# Substitutions in a minibinder against a thioredoxin-like fold protein

The target was a thioredoxin-like fold domain-containing protein from Bacillota.

Target sequence: MMKKKILLLLSVLLLWGCQSTPIPTKTLKQKTTLSFFYVETCSQCKAFKKEAIPYLEKMYGDSLVIQLYDLDDEKTEPIYDKVIDSLQDFDQEFYKKGPFYAVEGYFATVGYTSGDEEELAKDIEKAVNHEELGYELEAYRFLYKES

Starting minibinder sequence: PLFPVGNEDDVPYVELILPYVRQLMAKYRGDRKIRRRIRRFFTDLLYERYGVSRLFLYDFFAAQ

The predicted pose of the binder on its target:
Amino acid sequence: MMKKKILLLLSVLLLWGCQSTPIPTKTLKQKTTLSFFYVETCSQCKAFKKEAIPYLEKMYGDSLVIQLYDLDDEKTEPIYDKVIDSLQDFDQEFYKKGPFYAVEGYFATVGYTSGDEEELAKDIEKAVNHEELGYELEAYRFLYKES
Amino acid sequence: PLFPVGNEDDVPYVELILPYVRQLMAKYRGDRKIRRRIRRFFTDLLYERYGVSRLFLYDFFAAQ
Repeated sequence: MMKKKILLLLSVLLLWGCQSTPIPTKTLKQKTTLSFFYVETCSQCKAFKKEAIPYLEKMYGDSLVIQLYDLDDEKTEPIYDKVIDSLQDFDQEFYKKGPFYAVEGYFATVGYTSGDEEELAKDIEKAVNHEELGYELEAYRFLYKES
Repeated sequence: PLFPVGNEDDVPYVELILPYVRQLMAKYRGDRKIRRRIRRFFTDLLYERYGVSRLFLYDFFAAQ
């Protein structure tokens, strides 16, 4: 009977749609803001929006506030410049290069590669816990100046 | 040169390393963890040891 096979296929499709490794849920020890600066036509920015943002929202819920800023929007510039001025040894060759994301008070990073979202989530938790950040995403990471 | 380097004498070594890295990235296509570690290690090596600019290395790996 065709209806039985269709129900089994829908059930399998639902399981496959939900079965990409469950995202653990956690609460960051301090409410934290991630500011994401993007360029509309940037493929890595689109990957961050599609992969990293949903991953982080599911994992950290309300303990992580994600704010998006278009680097081509005039109103973004003072917000972006304040972040840049707060970083140690920011490399000016990356000025206004998207994607750029800043975990307020802790670190900022230029660039995103598909599949980095799990390691990024670990670095956010390490930062909030005052632990040493991971090596794998360090290459284009800049620390905030100490207060 | 196709890439900025800190020392002109290092250009021949970088010219050998970059094609090798490209081959490694192609060999491990589909393995996100291995590719991330290749990217990290060689970005660090080429920047720290040979003075290749971080922007060049960023664009190089983004193309892989």

All structures and changes in binding were computed predictions, not laboratory measurements.

## Arg36Lys

Arg36 lay in the binder's second helix, with no assignable contacts because the starting design could not be placed reliably on the target. In this binder, Arg36Lys was predicted to reduce binding. The variant's placement was also uncertain, leaving no structural explanation, and the starting design remained the baseline.

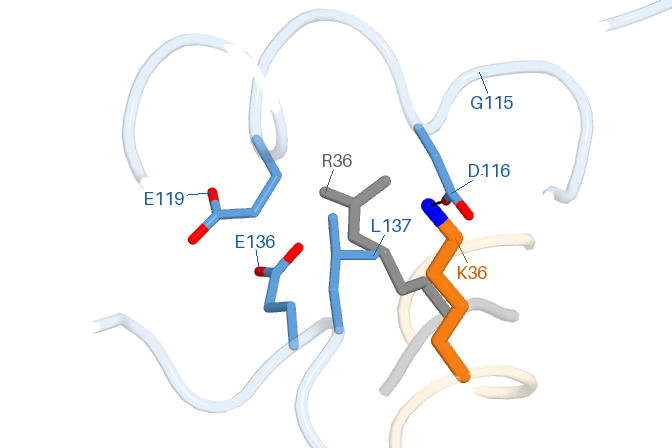
Arg36Lys, with the old side chain in gray, the new one in orange, and target residues including Asp116 and Glu136 in blue. The close-ups each come from a single predicted structure, whose polar contacts are dashed; the description keeps to bonds found in a majority of the models.

## Arg54Phe/Tyr58Asn

Binder residues Arg54 and Tyr58, in helix 3, likewise had no defined partners. Once Arg54Phe/Tyr58Asn was introduced, the modelled interaction weakened. No convincing arrangement emerged, and neither substitution could be blamed separately. Both were dropped.

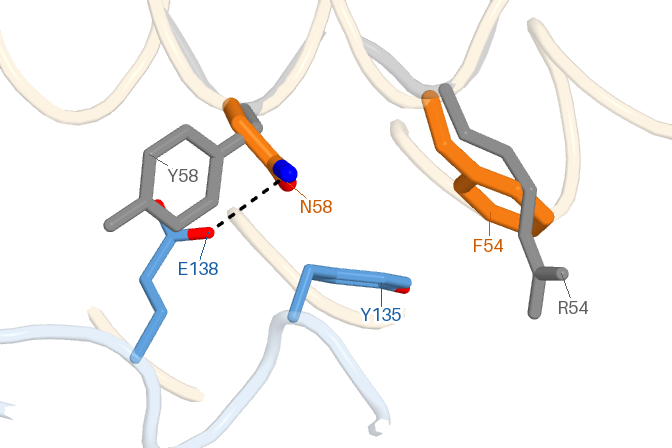
Arg54Phe/Tyr58Asn near target Tyr135 and Glu138, with the old binder superimposed on the new pose.

## Tyr58Phe

This substitution removed only the hydroxyl of binder Tyr58, whose contacts were still unresolved. The variant was expected to bind more strongly than the baseline, and replaced it.

The binder now had a well-defined position. Phe58 packed against target Phe94, Lys97, Val110, Gly111 and Tyr140, with a backbone hydrogen bond to Tyr140. This largely nonpolar patch probably suited a plain ring better than a polar group, which is costly to bury without a partner.

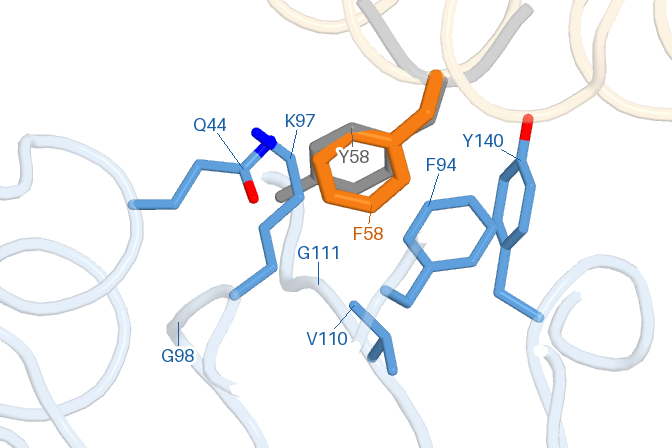
Tyr58Phe among target residues including Phe94, Lys97, Val110 and Tyr140.

## Arg37Ile/Ala62Gly

Binder Arg37, in helix 2, formed a salt bridge with target Glu136, while Ala62 in helix 3 just grazed target Gln44. Predicted binding after Arg37Ile/Ala62Gly was worse than that of the baseline, which was retained. The complex became uncertain again, perhaps through loss of the salt bridge, glycine's tendency to loosen helices, or both.

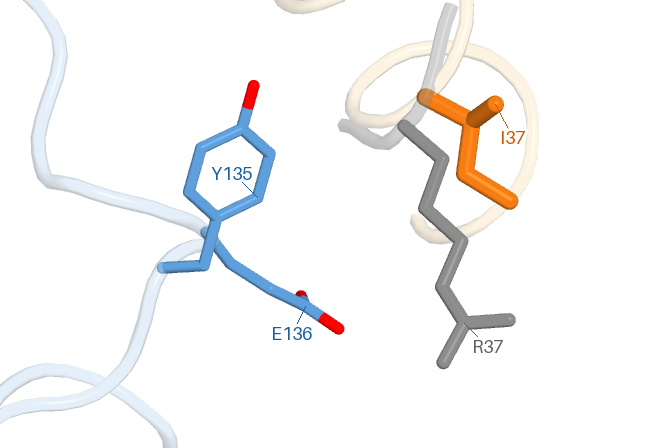
Arg37Ile beside target Tyr135 and Glu136.

## Asp44Leu

Asp44, in the binder's second helix, made no consistent contact with the target. Relative to the baseline, Asp44Leu raised predicted affinity greatly, and it was carried forward with Tyr58Phe.

Leu44 rested against target Glu138 and Ala139. Its neighbour Thr43 gained packing with target Ala139 and Tyr140 and a hydrogen bond to Tyr140, although binder Arg54 lost a backbone hydrogen bond to that tyrosine. Replacing a carboxylate near Glu138 with a hydrocarbon probably relieved repulsion and let the helix settle against the surface.

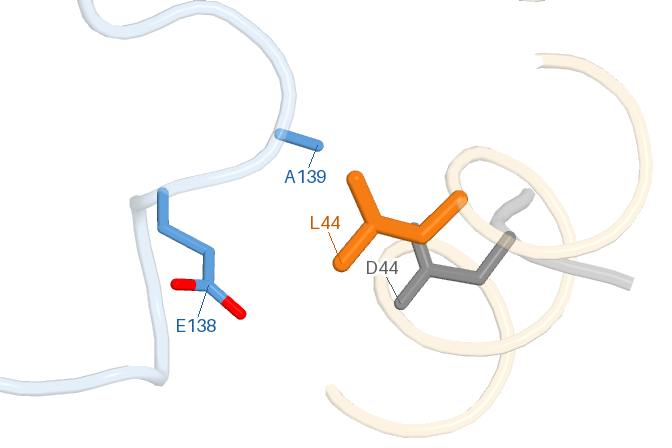
Asp44Leu beside target Glu138 and Ala139.

## Tyr50Phe

Binder Tyr50, in helix 2, had no regular partner on the target. Tyr50Phe made essentially no difference to computed binding and was not kept. The phenylalanine did not engage the target either, so the hydroxyl appeared unimportant to the interface.

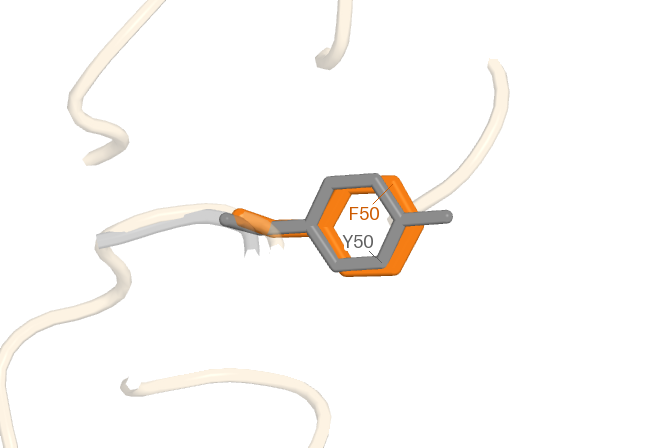
Tyr50Phe, with no target residue near enough to draw.

## Leu16Ala

Leu16 sat in the binder's first helix, outside the interface. In this binder, Leu16Ala did not appreciably alter predicted binding, and the baseline stood. Alanine also stayed clear of the target, and the modelled interface apparently did not depend on bulk here.

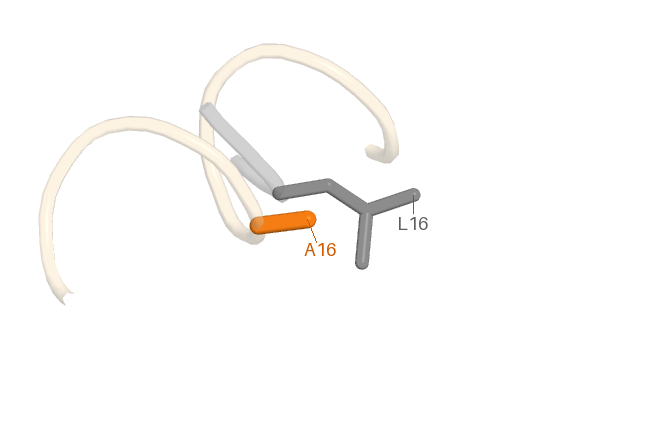
Leu16Ala, with no target residue within drawing range.

## Glu8Pro/Val11Glu

Neither Glu8 nor Val11, both in binder helix 1, touched the target consistently. Once Glu8Pro/Val11Glu was introduced, the computed interaction persisted largely unaltered. The new residues also lacked partners. Binder Arg36 picked up packing against target Leu137 without evident benefit, and the pair was left behind.

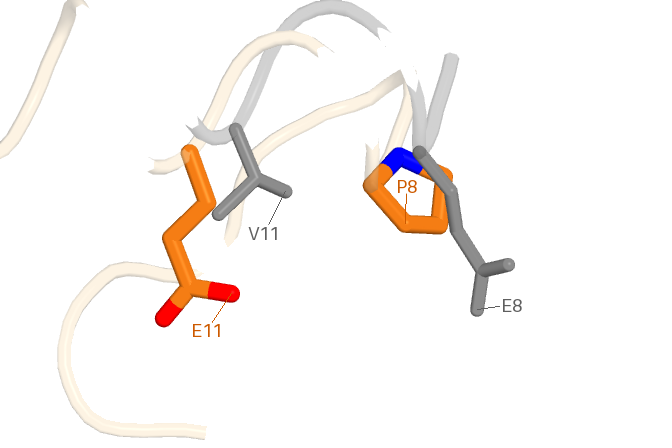
Glu8Pro/Val11Glu, with no target residue close enough to show.

## Leu55Lys

Binder Leu55, in helix 3, lay against target Glu93, Phe94 and Lys97. The Leu55Lys variant was expected to bind more weakly than the baseline and was set aside.

The lysine still packed against Glu93 and Phe94, but brought its positive charge close to Lys97, and binder Ser53 lost its hydrogen bond to Glu93. Repulsion between the lysines probably outweighed any attraction to the nearby glutamate.

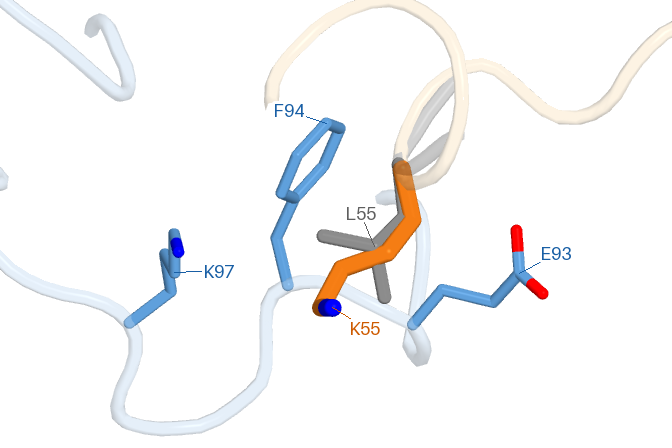
Leu55Lys with target Glu93, Phe94 and Lys97.

## Asp9Glu/Leu16Ala

Leu16Ala returned alongside a substitution at Asp9, another binder helix 1 residue without lasting target contacts. Predicted binding after Asp9Glu/Leu16Ala was on par with that of the baseline, which stayed in place. Neither new side chain engaged the target, consistent with the neutral result.

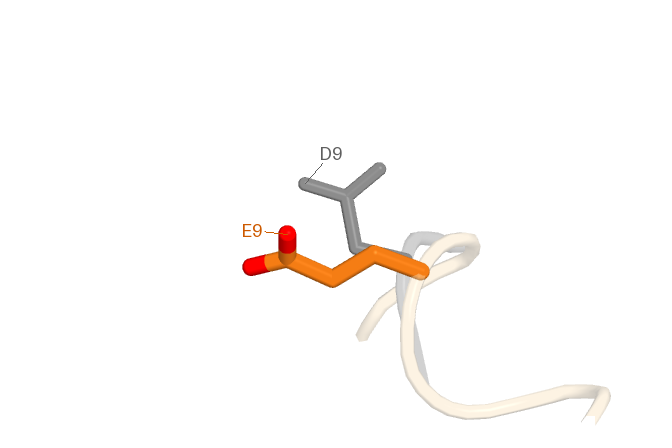
Asp9Glu, with no target residue near enough to appear.

## Arg39Leu/Asp59Trp

Binder Arg39, in helix 2, touched target Thr113 and formed a salt bridge with Asp116. Binder Asp59, in helix 3, paired with target Lys97. Against the baseline, Arg39Leu/Asp59Trp lowered predicted affinity sharply and was discarded.

The binder could no longer be positioned reliably. Exchanging a charged contact on each helix for a hydrophobic side chain was a plausible cause, though the two effects could not be separated.

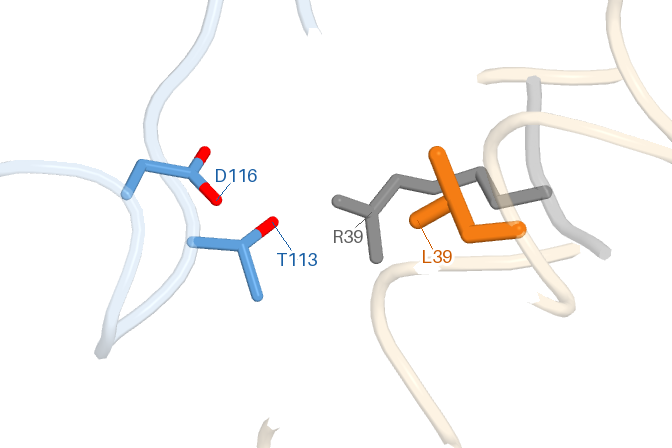
Arg39Leu beside target Thr113 and Asp116.

## Arg37Phe

Binder Arg37 both packed against target Glu136 and paired with its charge. Arg37Phe was predicted to impair binding severely, so the arginine stayed. Phe37 found no stable contact. Together with the earlier variant containing isoleucine here, this suggested that a hydrophobic side chain could not replace the positive charge facing Glu136.

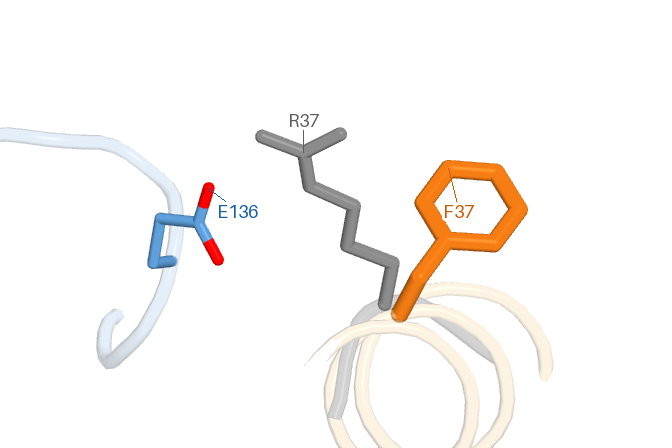
Arg37Phe beside target Glu136.

## Leu44Glu/Arg54Gln

Binder Leu44 contacted target Glu138 and Ala139. Binder Arg54 formed a salt bridge with target Asp91, lay against Phe94, Tyr140 and Phe142, and hydrogen-bonded to the Ala139 backbone. In this binder, Leu44Glu/Arg54Gln greatly reduced modelled binding and was not adopted.

No dependable placement remained. Glutamate presumably restored the repulsion near Glu138, while glutamine lacked arginine's charge and reach, but either could have dominated.

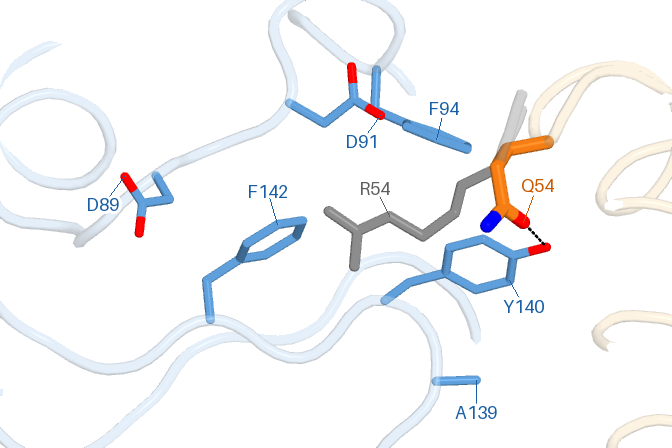
Arg54Gln among target residues including Asp91, Phe94, Tyr140 and Phe142.

## Arg39Tyr

Here binder Arg39, the partner of target Thr113 and Asp116, was changed alone. Once Arg39Tyr was introduced, the predicted interaction weakened greatly, and the baseline was kept.

Tyr39 still touched Thr113 but could not form the salt bridge, and the binder shifted. Its Arg32 gained a salt bridge with target Glu51, and its Arg36 reached Thr113 and the Gly115 backbone. Meanwhile binder Arg37 lost its salt bridge with Glu136, and binder Arg40 lost packing against Tyr135 and Glu136. Replacing the flexible arginine with a rigid ring may therefore have cost more through displaced neighbours than through the local salt bridge.

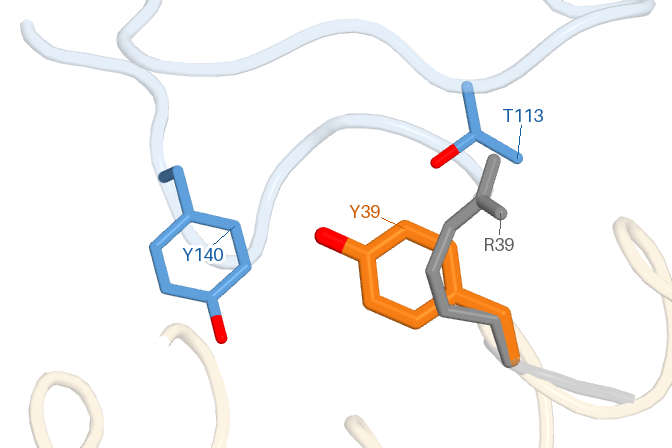
Arg39Tyr near target Thr113 and Tyr140, with the old binder overlaid on the new pose.

## Thr43Pro/Leu44Arg

Binder Thr43 packed against target Ala139 and Tyr140 and hydrogen-bonded to the latter, while adjacent Leu44 met target Glu138 and Ala139. Computed binding after Thr43Pro/Leu44Arg was far worse than that of the baseline, and both substitutions were dropped.

Arg44 formed a salt bridge with Glu138, but Pro43 only brushed Tyr140, and binder Arg54 lost its packing against that ring. Proline lacks threonine's hydroxyl and may have distorted the helix, although losing the leucine could also have mattered.

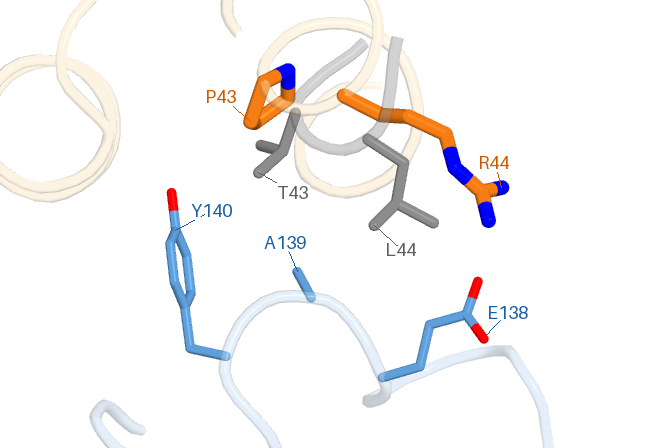
Thr43Pro/Leu44Arg with target Glu138, Ala139 and Tyr140.

## Asp9Glu/Val21Ala

Asp9 and Val21, in binder helix 1, had no persistent target contacts. Relative to the baseline, Asp9Glu/Val21Ala raised predicted affinity, and both substitutions were kept.

Neither new residue engaged the target, and binder Arg39 lost its salt bridge with Asp116, so the contacts did not explain the gain. Asp9Glu had been neutral alongside Leu16Ala, but Val21Ala was never tried alone, and the credit stayed with the pair.

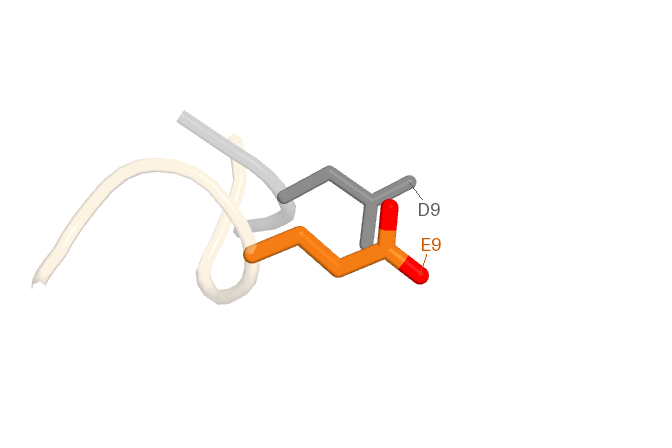
Asp9Glu, with no target residue close enough to include.

## The final design and what the target favored

The best design carried Asp9Glu/Val21Ala/Asp44Leu/Tyr58Phe and was predicted to bind far better than the start, through a confidently modelled interface.

Final sequence: PLFPVGNEEDVPYVELILPYARQLMAKYRGDRKIRRRIRRFFTLLLYERYGVSRLFLFDFFAAQ

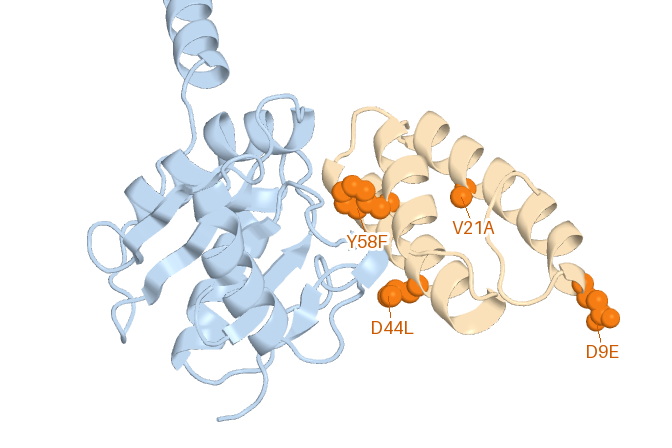
The final complex, with the target in pale blue, the binder in pale orange, and side chains that differ from the start as orange spheres.

The predictions favored a nonpolar centre built from binder helices 2 and 3: phenylalanine at 58 against target Phe94, Val110 and Tyr140, leucine at 55 beside Phe94 and Lys97, and leucine at 44 over Glu138 and Ala139. Small hydroxyl side chains, binder Thr43 and Ser53, supplied hydrogen bonds to target Tyr140 and Glu93, respectively.

Around that centre, they favored complementary charges. Binder arginines 36, 37 and 40 faced the acidic surface formed by target Asp116, Glu136 and Glu138, while arginines 32 and 39 packed against target Ser114 and Thr113. Binder Arg54 combined aromatic packing with a salt bridge to target Asp91, and binder Asp59 paired with target Lys97.

The predictions argued against polar groups at binder position 58, an acid at 44, lysine at 55 and aromatic rings at 37 or 39. Proline at 43 and replacements of Arg54 or Asp59 also looked unfavorable, though only in paired substitutions. Helix 1 tolerated every substitution tried and could influence predicted binding through residues outside the interface.